The target is a cyanobacterial response regulator containing a CheY-like receiver domain and an HD-GYP domain.

Target sequence, possibly a single domain of the protein: MQQQPMIDSSVTNISTTRRILFVDDEFDVRRVVQTCLEKIAHWTVIVAESGEEGLQKARTEQPDAIVLDVMMPVIDGSQFLSALLAQPETRSIPVVLLTAKADSLDVKQYEEMGIKGLIGKPFNPLTLHREIATALNWVV

Starting nanobody, numbered sequentially along the chain: QVQLQESGGGLVQAGGSLRLSCAASGSVFGWWQLTWYRQAPGKQREWVATMLSVGIEVYASSVEGRFTLSRDNAKNTVYLQMNSLKPEDTAVYYCNLLNSRGSYWGQGTQVTVSS

Folding the sequences together gives this model.
């Protein structure tokens, strides 16, 4: 039952500011994604270039969600998720995976760790915010 | 299948300008992004600037204010206007197009900035 998406401006205002931590080791990907999510969705985007920096910023910035590239050097996606789950202050932050390896990924392992969705590369940066919002049940 | 051809490289004195072109042939439908990269000898490839199909432009900090993207949709061409060139801008410049079907590269065009 659609509950009238006719928009009360107070509801729209509540849903217009989200804080996303985007973790990806490719500089161009980080800049394009940051720009698109900020300009199109009006979200605040915090970037991290490594899993270590991402874990640190998850604690210090307390984002509303993490979008995480699975294939990073040093700390991969499963190690990142395990570290988030081990800490009370970060274990409840929802995670959406972004990866070129969607077809070869052990999806069951990541689902057991509680991810909210998986988005394949190449992705359309102009609509990425909608895919993230869908995975997280956010209104955009 | 998308094919890309860069042009407009050459030798220029410091402070000068060049305009690079990346012409796409083949079917380019839907969303796309076109990125300029550069690579100097012995260095890793460096991101320069990206244009999205809706006109959003993103620049590396090292070139922002000096380089400007533009496009001619009738010619399926994206341009990189490079002003106030410095010797450190010397590199082979490559364009890359990314869309839902894949990633496509040009062959590169040499830019040499003499002091």
């Amino acid at each position: 039952m659609q509950q009238q998406p006719m928009i009360d401006s107070s509801v729209t205002n509540i849903s217009t500011t989200r804080r996303i931590l985007f973790v990806d080791d490719e500089f161009d990907v980080r800049r394009v994604v940051q720009t698109c999510l900020e300009k199109i969705a009006h979200w605040t985007v915090i970037v991290a270039e490594s899993g270590e920096e991402g874990l640190q910023k998850a604690r210090t910035e307390q984002p509303d969600a993490i979008v995480l590239d699975v294939m990073m050097p040093v700390i991969d996606g499963s190690q990142f998720l395990s570290a988030l789950l081990a800490q009370p202050e970060t274990r409840s932050i929802p995670v959406v995976l972004l990866t070129a390896k969607a077809d070869s990924l052990d999806v069951k392992q990541y689902e057991e760790m509680g991810i909210k969705g998986l988005i394949g590369k190449p992705f359309n940066p102009l609509t990425l915010h909608r895919e993230i919002a869908t995975a997280l049940n956010w209104v955009v | 299948q998308v094919q890309l051809q860069e042009s407009g490289g050459g030798l220029v004195q410091a402070g000068g300008s060049l305009r690079l072109s990346c012409a796409a042939s083949g079917s380019v439908f839907g969303w796309w992004q076109l990125t300029w990269y550069r690579q100097a000898p012995g260095k890793q490839r460096e991101w320069v600037a990206t244009m999205l199909s809706v006109g959003i432009e993103v620049y590396a900090s090292s070139v922002e204010g000096r380089f400007t993207l533009s496009r001619d949709n009738a010619k399926n061409t994206v341009y990189l206007q490079m002003n106030s060139l410095k010797p450190e801008d010397t590199a082979v410049y490559y364009c890359n197009l990314l869309n839902s079907r894949g990633s496509y590269w040009g062959q590169g065009t040499q830019v040499t900035v003499s002091s």

All structures and binding outcomes here are computational estimates, and none has been measured.

## Variant 1: p.Leu52Thr

The starting design is the first incumbent, the design against which a variant is judged. Its Leu52, in CDR2, rests against target Leu126, and p.Leu52Thr substitutes a shorter side chain bearing a hydroxyl. The result is a large predicted loss, and the edit is dropped. No reliable binding pose emerges, so the new contacts are unknown. A hydroxyl is costly to bury without a hydrogen-bond partner, which may matter beside a leucine.

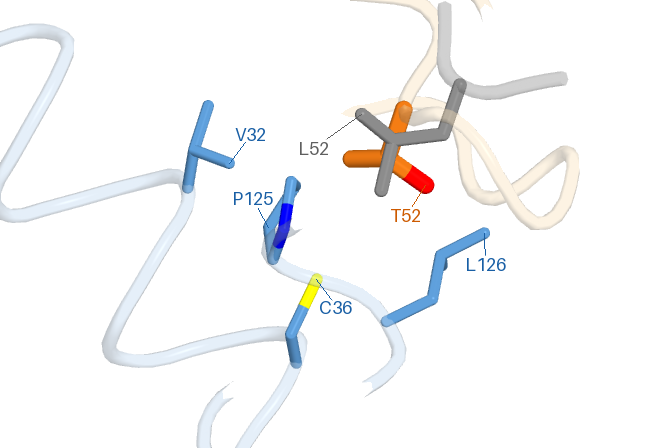
The p.Leu52Thr variant is laid onto the earlier pose, with the old side chain gray, the new one orange, and target Val32, Cys36, Pro125 and Leu126 blue. The close-ups each come from a single predicted structure, whose polar contacts are dashed; the discussion ignores those that don't recur across predictions.

## Variant 2: p.Ser100Ile

Binder Ser100, in CDR3, only grazes target Pro122. With p.Ser100Ile, this small polar residue becomes branched and hydrophobic. Predicted affinity is much lower, so serine stays. The variant cannot be placed on the target with confidence. Isoleucine might restrict the shape of CDR3, but the contacts do not establish a cause.

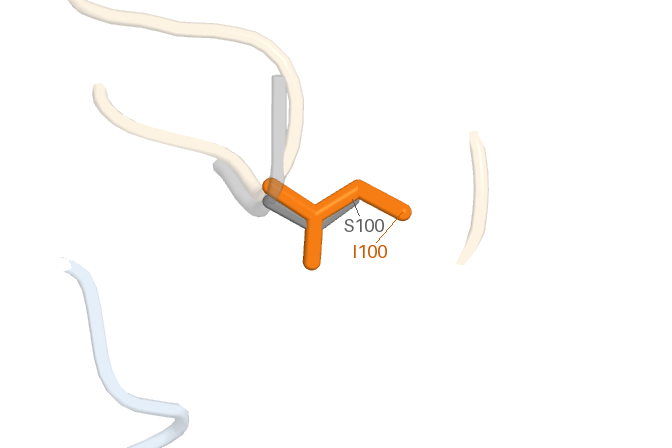
The p.Ser100Ile variant is laid onto the earlier pose, with no target residue close enough to be drawn.

## Variant 3: p.Leu98Tyr

Also in CDR3, binder Leu98 lies against target Pro122, and p.Leu98Tyr puts an aromatic ring in its place. The modelled interaction is essentially unchanged, and the incumbent stands. Tyr98 keeps the proline contact and adds a hydrogen bond to the backbone of target Phe123. A new hydrogen bond need not bring a net benefit, since both partners must give up water to form it.

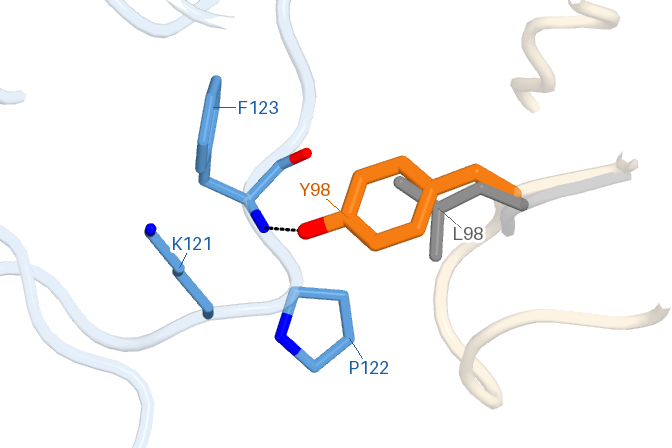
The p.Leu98Tyr edit is shown with target Lys121, Pro122 and Phe123.

## Variant 4: p.Leu52Tyr

The edit p.Leu52Tyr replaces the CDR2 leucine that meets target Leu126 with a larger, more rigid side chain. Predicted affinity is lower, and leucine is retained. There is no trustworthy pose from which to read new contacts. The ring may be too bulky for the space, and, like threonine, tyrosine brings a hydroxyl to an otherwise nonpolar contact.

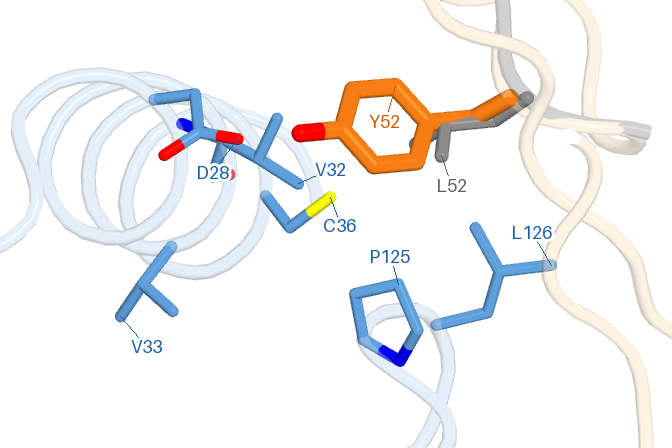
The p.Leu52Tyr variant is laid onto the earlier pose near target Asp28, Val32, Val33, Cys36, Pro125 and Leu126.

## Variant 5: p.Val58Phe

Binder Val58, in CDR2, sits against Arg31 and Thr35 on a target helix. The edit p.Val58Phe keeps the position hydrophobic while enlarging it considerably. The modelled interaction gets much weaker, and the edit is discarded. Although the variant's pose is uncertain, crowding is a reasonable inference: a helix surface that accommodates valine may leave no room for a phenyl ring.

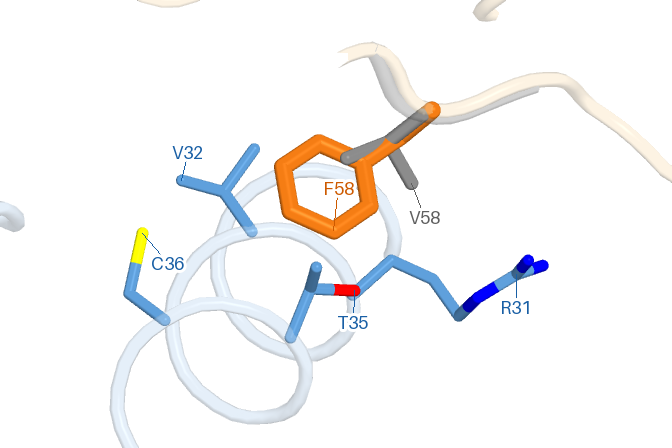
The p.Val58Phe variant is laid onto the earlier pose beside target Arg31, Val32, Thr35 and Cys36.

## Variant 6: p.Val58Asn

With p.Val58Asn, the same binder valine, next to target Arg31 and Thr35, becomes a polar residue of similar size. A large predicted loss follows, so Val58 remains. Again no dependable pose is found. Arginine and threonine both have nonpolar carbons, and valine may be using those surfaces. Together, the two substitutions suggest that this position needs to be both compact and hydrophobic.

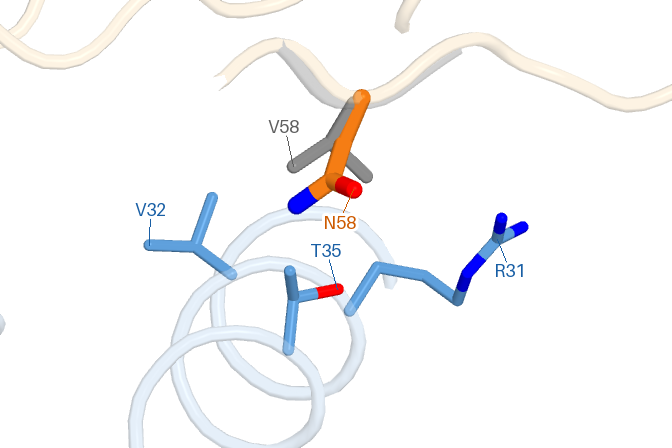
The p.Val58Asn variant is laid onto the earlier pose beside target Arg31, Val32 and Thr35.

## Variant 7: p.Trp32Tyr

Binder Trp32, in CDR1, makes no consistent contact with the target, while its neighbour Trp31 lies against target Phe123, Asn124 and Pro125. The edit p.Trp32Tyr gives position 32 a smaller aromatic ring. This brings a large predicted gain, and the variant becomes the incumbent.

Tyr32 now meets target Asn124 and Pro125, and binder Trp31 loses all three of its contacts. In CDR2, Leu52 gains target Cys36 and Ile56 gains target Lys39. Tyrosine seems to take over the target loop from its neighbour, perhaps letting CDR2 settle closer to the helical surface. A single edit can thus reorganize contacts well beyond its own position.

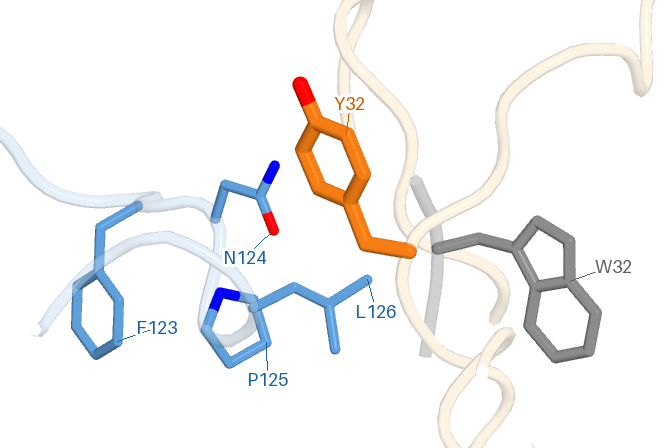
The p.Trp32Tyr edit is shown with target Phe123, Asn124, Pro125 and Leu126.

## Variant 8: p.Val54Gly

In the incumbent carrying Tyr32, CDR2 residue Val54 touches target Leu126. The edit p.Val54Gly removes its side chain altogether. Predicted affinity falls sharply, and the edit is not kept. No convincing pose is available to explain the drop. Glycine gives up a nonpolar contact and frees the backbone, which this particular version of CDR2 may tolerate poorly.

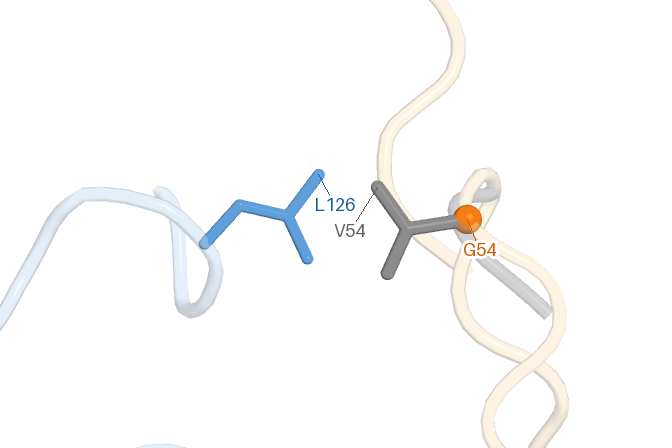
The p.Val54Gly variant is laid onto the earlier pose next to target Leu126.

## Variant 9: p.Leu52Val

Binder Leu52 now touches both Cys36 and Leu126 of the target. The edit p.Leu52Val shortens it by one carbon and keeps it nonpolar. The modelled interaction gets stronger, and the new incumbent carries Tyr32 and Val52.

Valine holds both contacts and adds target Pro125. Elsewhere, binder Tyr32 picks up target Phe123, and binder Val58 picks up target Val32. A smaller residue that reaches more partners suggests a closer fit between the two surfaces, consistent with the predicted loss for bulky tyrosine here.

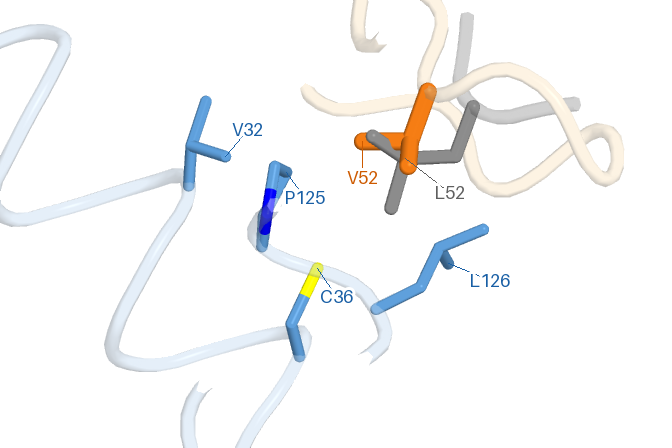
The p.Leu52Val edit is shown with target Val32, Cys36, Pro125 and Leu126.

## Variant 10: p.Leu98Lys

The edit p.Leu98Lys places a flexible, positively charged side chain where the CDR3 leucine covers target Pro122. Predicted affinity is far lower, leaving the incumbent in place. Lys98 has no lasting contact with the target. Leucine and tyrosine both offer the proline ring a nonpolar surface, whereas lysine probably favors keeping its charge in water.

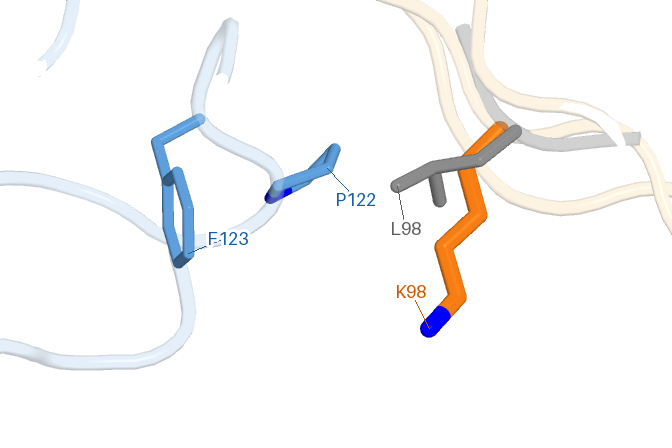
The p.Leu98Lys edit is shown with target Pro122 and Phe123.

## Variant 11: p.Tyr59Trp

Binder Tyr59, at the end of CDR2, forms a hydrogen bond to target Arg31 through its own backbone. The edit p.Tyr59Trp enlarges the side chain. The outcome is a predicted loss, and tyrosine is kept. Trp59 makes the same backbone hydrogen bond, so the contacts do not account for the difference. The larger ring might disturb packing within the nanobody itself.

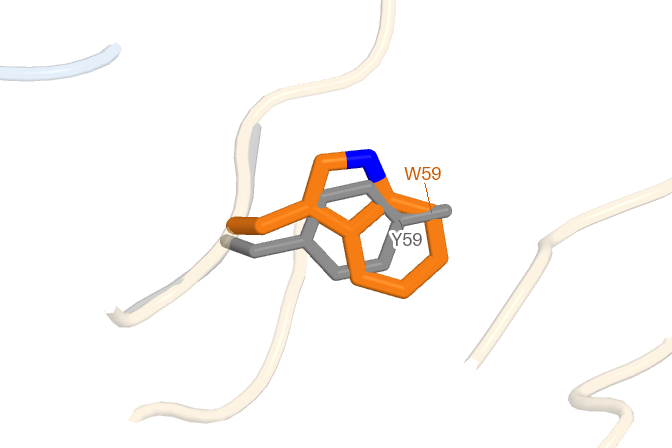
The p.Tyr59Trp edit is shown, with no target residue near enough to be drawn.

## Variant 12: p.Val54His

Binder Val54 still touches target Leu126, and p.Val54His exchanges it for a larger, more polar ring. Predicted affinity stays about level, so the incumbent is unchanged. His54 contacts the same leucine. That two such different side chains serve equally suggests that, with Val52 present, position 54 is not a tightly fitted hydrophobic site.

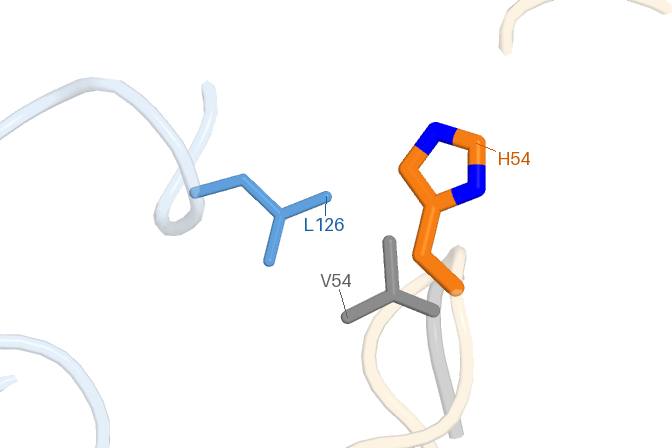
The p.Val54His edit is shown with target Leu126.

## Variant 13: p.Gly102Asp

Binder Gly102, in CDR3, makes only glancing contact with target Pro122. The edit p.Gly102Asp adds a negatively charged side chain and reduces backbone freedom. The modelled interaction weakens, and glycine stays. Asp102 finds no stable partner on the target, and binder Val52 loses its contact with target Cys36. That change in another loop hints that the whole nanobody shifts a little, although the cause is uncertain.

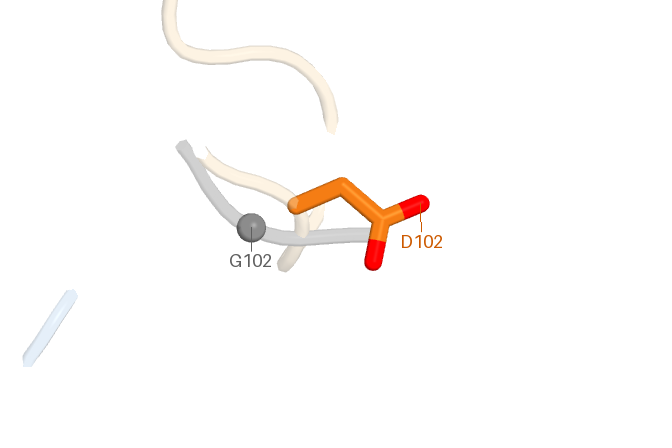
For p.Gly102Asp, the old binder is laid onto the new pose, with no target residue close enough to be drawn.

## Variant 14: p.Tyr32Leu

Binder Tyr32 spans Phe123, Asn124 and Pro125 in the target loop. The edit p.Tyr32Leu trades its ring for an aliphatic side chain. Predicted affinity drops, and Tyr32 is retained. Leu32 still reaches Asn124 and Pro125 but misses Phe123, and binder Val58 loses target Val32. Tyrosine appears to have a suitable size and shape: leucine covers less of the loop, while the larger tryptophan did not engage it steadily in the starting design.

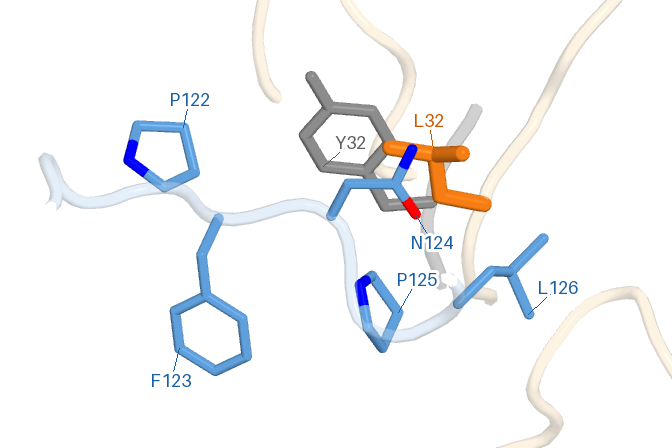
The p.Tyr32Leu edit is shown with target Pro122, Phe123, Asn124, Pro125 and Leu126.

## Variant 15: p.Val54Gly

The edit p.Val54Gly again removes the binder side chain that touches target Leu126, this time in the incumbent carrying Val52. The result is a predicted gain, and Gly54 joins Tyr32 and Val52 in the new incumbent.

Gly54 only brushes Leu126, so added contact at this position does not explain the gain. The same edit gave a large predicted loss in variant 8, and the two backgrounds differ only in having leucine or valine at position 52. Perhaps the more snugly fitting Val52 anchors CDR2 well enough for a flexible glycine to relax the loop without dislodging it. The effect of an edit can depend on its neighbours.

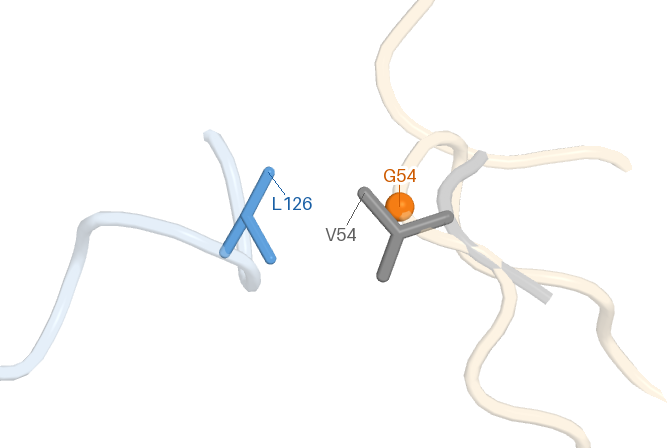
The p.Val54Gly edit is shown with target Leu126.

## Variant 16: p.Val52Thr

Binder Val52 nestles among target Cys36, Pro125 and Leu126. The edit p.Val52Thr nearly preserves its shape, replacing one methyl group with a hydroxyl. The modelled interaction becomes far weaker, and valine remains. No reliable pose is obtained. Because size hardly changes, polarity is the likely cause, and it may also explain the predicted loss with threonine in variant 1.

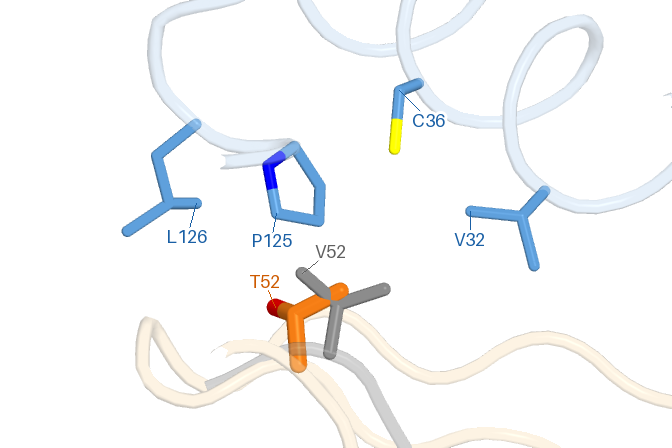
The p.Val52Thr variant is laid onto the earlier pose among target Val32, Cys36, Pro125 and Leu126.

## The resulting design

The best design overall is variant 15, which carries p.Trp32Tyr, p.Leu52Val and p.Val54Gly. Its predicted affinity is much higher than that of the starting nanobody, and its interface is modelled with confidence.

Final sequence: QVQLQESGGGLVQAGGSLRLSCAASGSVFGWYQLTWYRQAPGKQREWVATMVSGGIEVYASSVEGRFTLSRDNAKNTVYLQMNSLKPEDTAVYYCNLLNSRGSYWGQGTQVTVSS

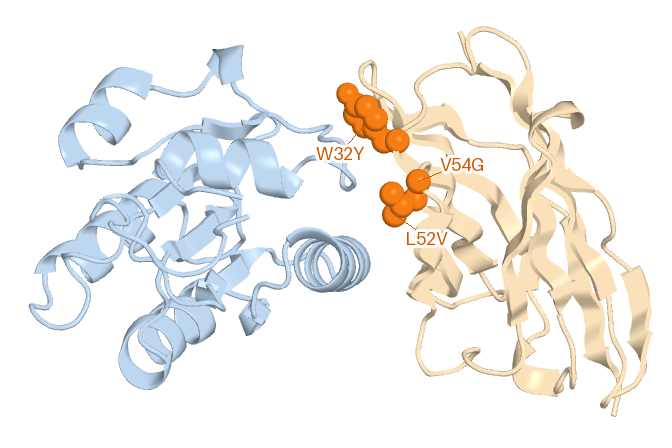
The whole final complex is shown with the target pale blue, the binder pale orange, and the side chains that differ from the start as orange spheres.

## What this target wants from a binder

The predictions favor a binder that covers both the target loop from Pro122 to Leu126 and the neighbouring helical surface. On the loop, they favor tyrosine at binder position 32, which in the final design spans target Pro122 through Pro125. Binder position 98 needs a nonpolar face against target Pro122, supplied about equally by leucine or tyrosine.

Between loop and helix, binder position 52 does best with a small hydrophobic residue, valine, against target Cys36, Pro125 and Leu126. With that valine in place, glycine is preferred at binder position 54. Binder position 58 also favors compact, nonpolar valine, which meets target Arg31, Val32 and Thr35.

Several unedited binder residues complete the modelled interface, so their preferences are untested. Framework Tyr37 hydrogen-bonds to target Asp28, and framework Trp47 lies against target Phe27, Asp28 and Arg31. In CDR2, Thr50 meets target Val32, while Ile56 meets target Cys36, Lys39 and Ile40.

The predictions disfavor polar or bulky residues at binder positions 52 and 58, lysine at 98, and glycine at 54 alongside Leu52. They also favor leaving binder Tyr59, Ser100 and Gly102 as they are, though only one replacement was tried for each.